The starting design was a 79-residue minibinder that sat with one strand along a strand of its target, the TonB protein from Alteromonas. All structures and outcomes here were predicted by computer, and none was tested experimentally.

Target sequence: MKGYLTALAAILATSVLSACSSSFEPLNISDEDVVRYKSRCGFHEKEFDEASMVSPLSRKDPGYPRKAARNGTQGYAKMEFDISESGKPVNINVIEAYPQDTFAAAAVTSLMRWQYPAEATACQSVEIVFRLK

Starting binder: NREGDEFDPEFQDLKRRFILRLRRRRGPQLQEEDIDVFLVGDDVVIQINEGDVRPTYRPTREQFERLVERMDEKEAAEQ

Backbone model:
């Protein structure tokens, strides 16, 4: 019946399990090596609500920068952004990164392709971690 | 050491309630071990480990307390 076909399609369409990385080494980052940028959202000055923790409906994995992959470099970028009325990440700002000038562009490019619920929401934050497997 | 250094029963209760409420909202696929909540100075760091993506939030402790209170109120109103 229709339920079986729908269930199979849903499983195939939604189950790209990119989470097969349980055997990675933890990032060992000294706080002094983190590059920080000005935050426009002022998280400490604004009320923190459930709306501050919106989950995306879909994500796109970042491309791993070739130089970083070749050099064995791992790191992260933390971004803040708004969700538009159509559920698109907009006004994307990098507010933390490690190492300098390494993962920010890849992280932004990835986030731009994410889809959130179609409801305008200000000031989200997400960290994308770049681990080699 | 979060377990050995956290002798703050009020924070531990807030953390437990937060994790319970968040899992109820997000569903059973969100495991307790995927949710890290810990103190850094006067801030609460919330990390949700979703593979290589970690939604991360850093409210103040006071903001976190108010969040958990509102989550409890919403839960009670739904019953």
């Amino acid at each position: 019946m229709k339920g079986y076909l729908t269930a199979l399609a849903a499983i195939l369409a939604t189950s790209v399990l990119s989470a097969c990385s349980s055997s990675f080494e933890p990032l060992n980052i000294s706080d002094e090596d983190v590059v920080r940028y000005k935050s426009r959202c002022g998280f400490h000055e604004k009320e923190f609500d459930e709306a501050s923790m919106v989950s995306p409906l879909s994500r796109k994995d970042p491309g791993y920068p070739r130089k970083a992959a070749r050099n064995g470099t791992q790191g992260y970028a933390k971004m803040e952004f708004d969700i538009s009325e159509s559920g698109k990440p907009v006004n994307i700002n990098v507010i933390e990164a490690y190492p300098q000038d390494t993962f920010a562009a890849a992280a932004v490019t990835s986030l731009m392709r994410w889809q959130y619920p179609a409801e305008a929401t200000a000031c989200q934050s997400v960290e994308i971690v770049f681990r080699l497997k | 050491n979060r377990e050995g250094d956290e002798f703050d029963p009020e924070f531990q209760d807030l953390k437990r309630r937060f994790i319970l409420r968040l899992r109820r909202r997000r569903g059973p696929q969100l495991q307790e071990e995927d949710i890290d909540v810990f103190l850094v100075g006067d801030d609460v760091v919330i990390q949700i480990n979703e593979g290589d993506v970690r939604p991360t939030y850093r409210p103040t402790r006071e903001q976190f307390e108010r969040l958990v209170e509102r989550m409890d109120e919403k839960e009670a109103a739904e019953q």

The binder's Asp52 and Arg54 formed backbone hydrogen bonds with target Val129 and Glu127. Nearby, binder Tyr57, Pro59, Gln63 and Leu67 gathered around target Phe48, while basic residues on the binder's helices met the target's acidic Glu47, Asp49 and Glu50.

The predicted effect of R54Q+M71V on affinity was strongly detrimental. Binder Arg54 had formed a salt bridge with target Glu127, which neutral glutamine cannot do, and Met71 had rested against target Glu50, which the shorter valine might not reach. The mutant could not be placed reliably, so either loss could have mattered.

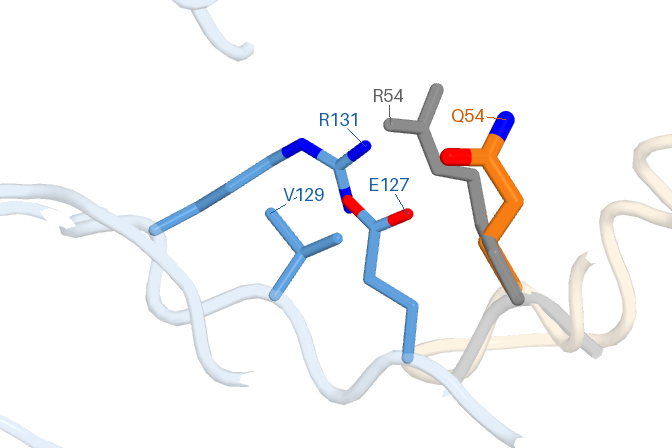
R54Q overlaid on the earlier pose near target Glu127, Val129 and Arg131, with the old side chain gray, the new one orange and target residues blue. Only one of the repeated predictions is pictured each time, with dashes for its possible hydrogen bonds; the text goes by what most predictions agree on, which may be fewer bonds.

Looking at Y57W+P59I, the computed binding verdict was unfavorable. Both new side chains still met target Phe48, and Trp57 kept the tyrosine's contact with target Met53 while adding a hydrogen bond to the backbone of target Ser125. Those contacts do not explain the decline, though the binder sat differently, perhaps to accommodate the extra bulk.

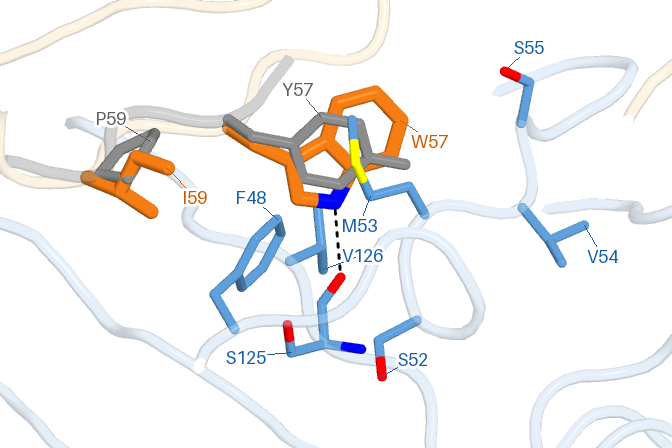
Y57W+P59I near target Phe48, Met53 and Ser125, with the old binder overlaid on the new pose.

Probably, P59G+L67Q left the binder holding the target far less tightly. Binder Pro59 and Leu67 had both leaned on target Phe48, with the leucine also reaching Asp49 and Glu50. No trustworthy pose emerged. Glycine has no side chain and glutamine is polar, so the pair plausibly stripped nonpolar cover from the aromatic ring.

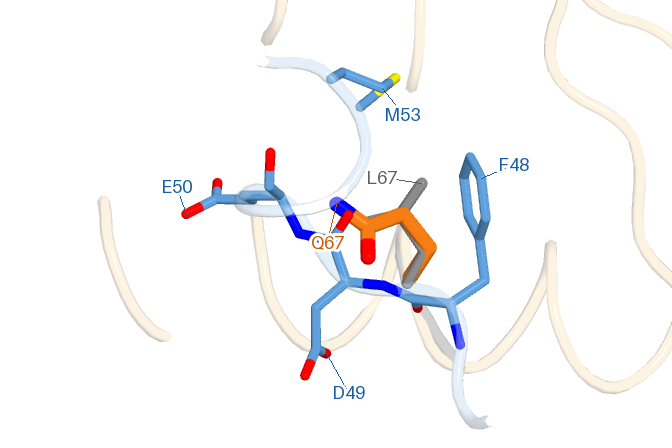
L67Q overlaid on the earlier pose beside target Phe48, Asp49, Glu50 and Met53.

Q47P+D52T was likely a major setback for binding, and its placement was uncertain. Binder Gln47 had only grazed target Glu127, but it lay in a strand, where proline removes a backbone hydrogen bond donor. Thr52 gave up the charge that had paired with target Arg131 and Lys133. The two effects could not be separated.

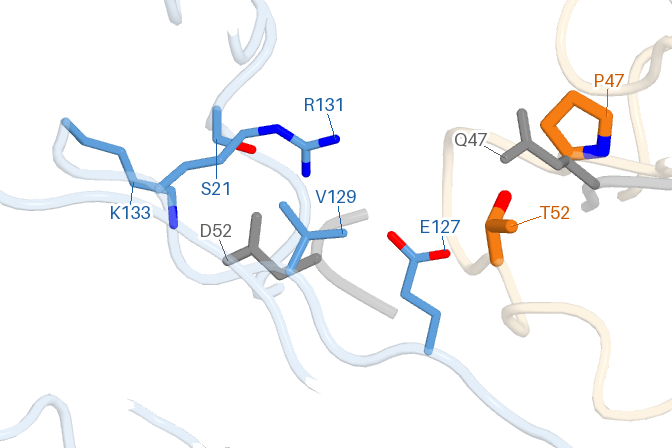
Q47P+D52T overlaid on the earlier pose near target Glu127, Val129, Arg131 and Lys133.

Given T56K+L67M, the mutant was expected to fall far short of the incumbent in binding. Binder Thr56 had brushed target Lys78 and the Ser125 to Glu127 strand, so a lysine there may have met charge repulsion. Methionine kept position 67 nonpolar but changed its shape beside target Phe48. Without a dependable pose, both explanations remained guesses.

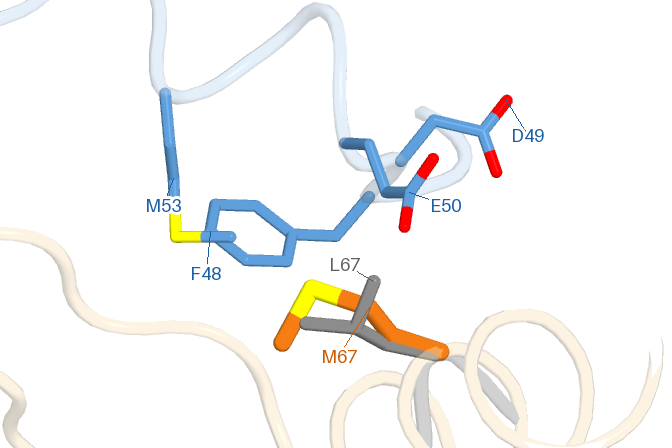
L67M overlaid on the earlier pose beside target Phe48, Asp49, Glu50 and Met53.

Against the target, R25G+R70A made for a much worse predicted binder, with no settled position. Binder Arg25 had formed a salt bridge with target Glu50, while Arg70 had paired with target Glu47 and Asp49 and hydrogen-bonded to the backbone of Phe48. Neither replacement can make those side-chain interactions, and glycine may also have loosened its helix.

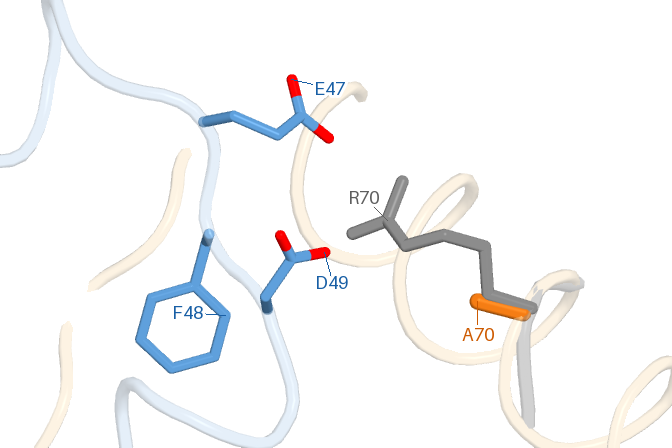
R70A overlaid on the earlier pose near target Glu47, Phe48 and Asp49.

For V53T+K74R, the modelled effect on affinity was severely detrimental, and the docking was unreliable. Binder Val53 had nestled against target Arg59 and Trp114, where threonine would put a hydroxyl in place of a methyl. Arginine kept the charge with which Lys74 had engaged target Glu50, making the polar change at 53 the likelier, though unproven, cause.

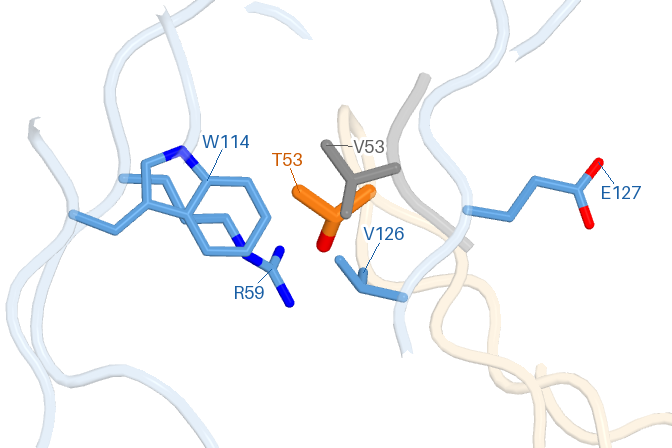
V53T overlaid on the earlier pose near target Arg59, Trp114, Val126 and Glu127.

The predicted binding verdict on E50K+M71D was unfavorable. The binder's Glu50 had formed a salt bridge with target Arg59, and its Met71 had touched the target's Glu50. Each mutation put a like charge near the former partner, and neither new residue held a lasting contact, consistent with repulsion. Binder Leu67 also left target Glu50, although binder Leu22 and Ile46 gained contacts with target Glu50 and Met53, respectively.

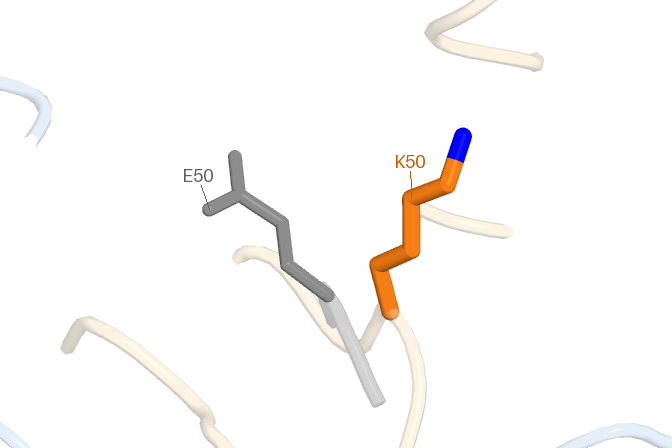
E50K with the old binder overlaid on the new pose, and no target residue close enough to draw.

D43F+R54F probably left the binder gripping the target much less tightly, and no convincing complex formed in the prediction. Binder Asp43 had been in only marginal contact with target His44. Phenylalanine at 54 could not replace the salt bridge to target Glu127, which again suggested that the arginine mattered, although an exposed aromatic at 43 may have contributed.

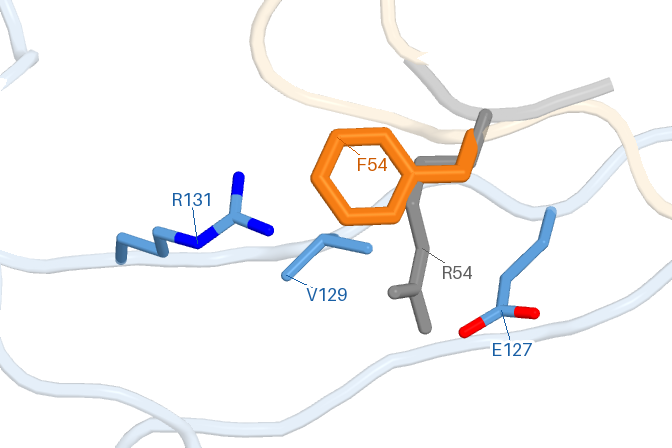
R54F overlaid on the earlier pose near target Glu127, Val129 and Arg131.

E50L+D52I was likely a wash for binding. Binder Leu50 only skimmed target Arg59, where glutamate had made a salt bridge. Ile52 lost the bridges to target Arg131 and Lys133, but kept the backbone hydrogen bond to Val129 and added side-chain contact with it. Either those bridges were worth little or the new nonpolar contact made up for them.

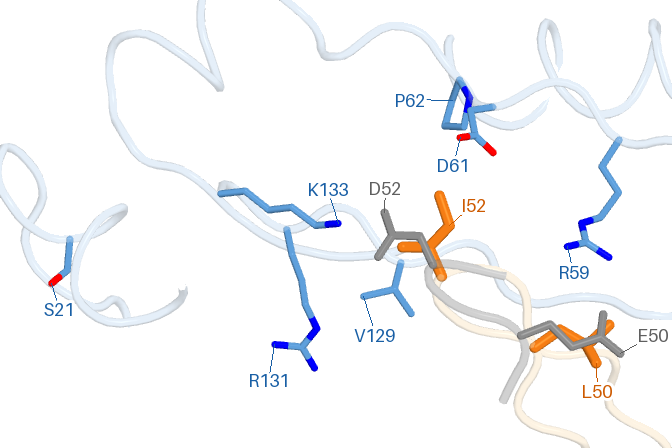
E50L+D52I near target Arg59, Val129, Arg131 and Lys133.

With Q29E+P55N, the mutant was expected to surpass the incumbent in binding. Binder loop position 29 had no sustained target contact before or after. Pro55 had lain against target Val126, whereas Asn55 only lightly touched Ser125 and Val126. The pose shifted: binder Arg70 gained a salt bridge to target Glu50 as Arg25 lost its own, and Arg66 lost its bridge to target Glu47. Binder Arg26 settled against target Ser55 and released the backbone of Met53. These contacts did not clearly explain the gain, but removing proline may have relaxed the strand. The mutant became the incumbent, and both mutations were carried forward.

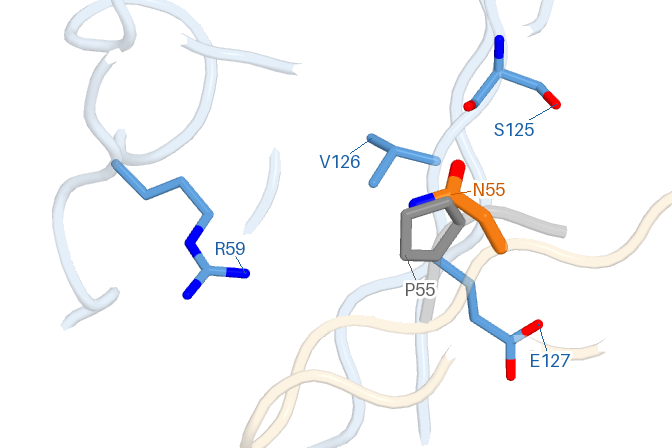
P55N near target Ser125, Val126 and Glu127.

E50Q+R54Y made for a far worse binder in the prediction, with no credible placement. It neutralized the binder's side of the salt bridges to target Arg59 and Glu127. Since leucine had been tolerated at 50 in an earlier pair, suspicion fell mainly on losing Arg54.

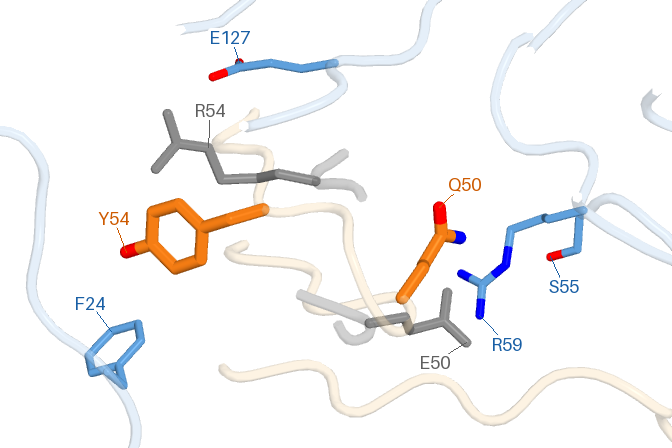
E50Q+R54Y overlaid on the earlier pose near target Phe24, Arg59 and Glu127.

The computed effect of R26E+E50R on affinity was heavily detrimental. Binder Arg26 had touched and hydrogen-bonded to target Ser55, which the shorter glutamate might not reach. Arg50 would face target Arg59 with a like charge, much as lysine had. The pose was too uncertain to show which reversal hurt more.

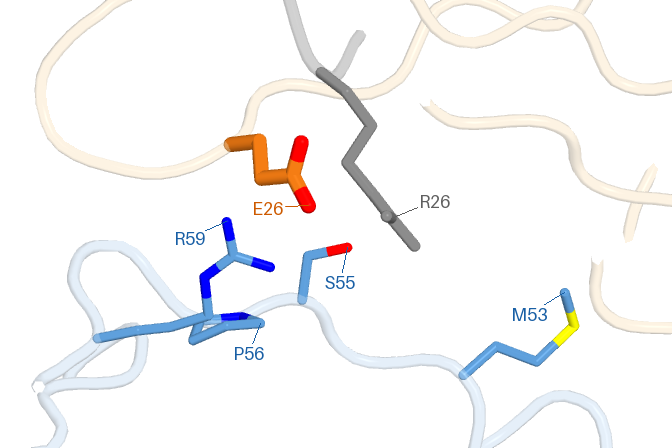
R26E overlaid on the earlier pose near target Met53, Ser55, Pro56 and Arg59.

Looking at R26Q+G51R, the predicted binding verdict was very unfavorable, and the binder found no dependable position. Glutamine can hydrogen-bond but lacks the reach that Arg26 had toward target Ser55. Binder Gly51 had sat in a loop just touching target Arg131, so arginine there may have added both repulsion and backbone strain.

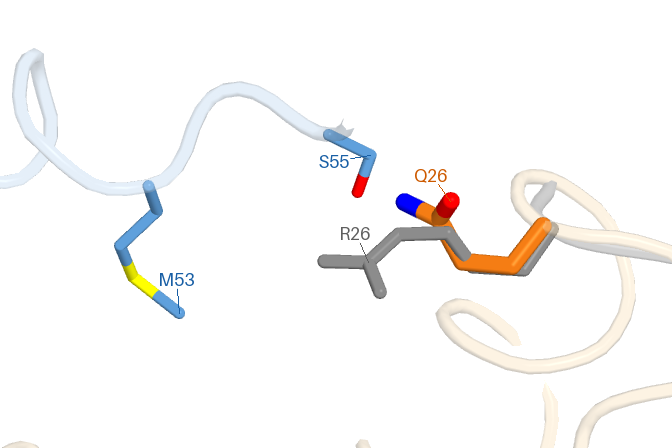
R26Q overlaid on the earlier pose near target Met53 and Ser55.

Probably, R54E+L67A left the binder attached far less tightly. Glu54 would confront target Glu127 with another acid, and alanine removed most of the side chain that now lay against target Glu50 and Met53. Both were plausible liabilities, but there was no reliable structure in which to check them.

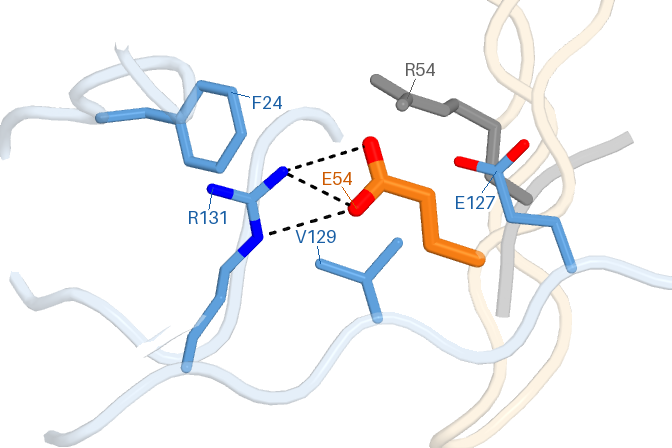
R54E near target Phe24, Glu127, Val129 and Arg131.

D52N+T56I was likely an improvement in binding. Binder Asn52 kept the backbone hydrogen bond to target Val129 without the salt bridges to Arg131 and Lys133. Thr56 had made no persistent contact in the incumbent, whereas Ile56 fitted against target Lys78, Ser125 and Val126 and formed a backbone hydrogen bond with Ser125. A nonpolar, strand-favoring residue plausibly extended the pairing, though it was never tested alone.

As the pose shifted, binder Arg25 regained its bridge to target Glu50, Arg54 reached target Phe24, and Tyr57 hydrogen-bonded to the backbone of target Val54. Binder Arg26 left target Ser55, and Leu67 left target Met53. Both mutations were kept.

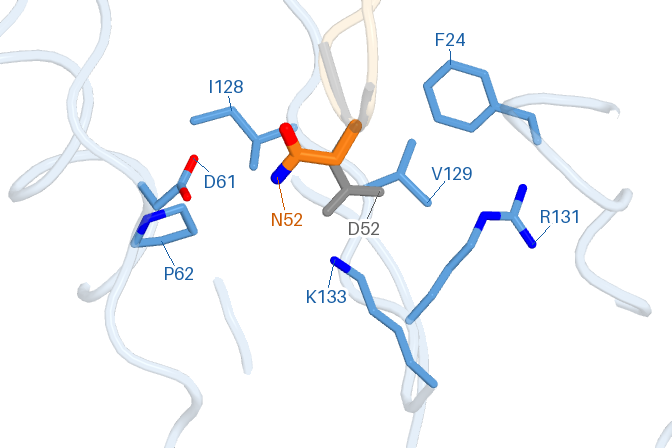
D52N near target Ile128, Val129, Arg131 and Lys133.

The best design overall was therefore Q29E+D52N+P55N+T56I, predicted to bind far better than the start and with a confidently modelled interface.

Final binder: NREGDEFDPEFQDLKRRFILRLRRRRGPELQEEDIDVFLVGDDVVIQINEGNVRNIYRPTREQFERLVERMDEKEAAEQ

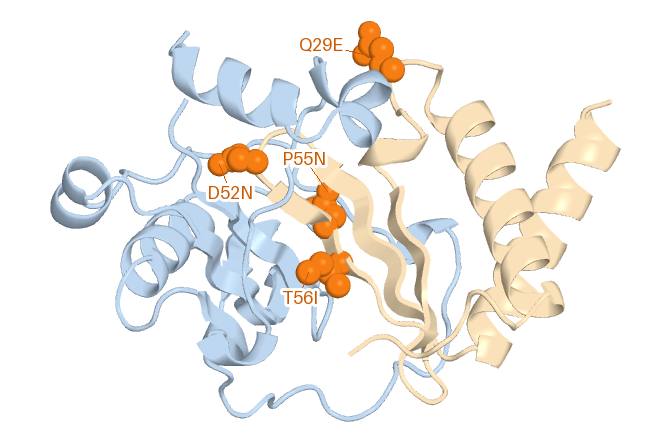
The final complex, with the target pale blue, the binder pale orange and side chains that differ from the start as orange spheres.

Every mutant carried a pair of changes, so advice on single positions is inference. The predictions favored backbone pairing of binder positions 52, 54 and 56 with target Val129, Glu127 and Ser125. Position 52 did not need an acid. Position 54 appeared to need arginine facing target Glu127, since every mutant replacing it fared far worse. They also favored isoleucine at 56, valine at 53 against target Arg59 and Trp114, and asparagine over proline at 55.

Around target Phe48 and Met53, the predictions favored keeping binder Tyr57, Pro59 and Leu67, with Phe18 also covering the methionine. Along the target's acidic stretch, they favored binder Arg25 and Lys74 opposite Glu50, and Arg70 at the backbone of Phe48. Binder Arg26 was less clear, as mutants replacing it did poorly but the final design lost its contacts.

The predictions argued against placing like charges together, especially positive residues at binder positions 50, 51 and 56 or an acid at 54. They also disfavored introducing proline into a strand and making the nonpolar contact residues smaller or more polar.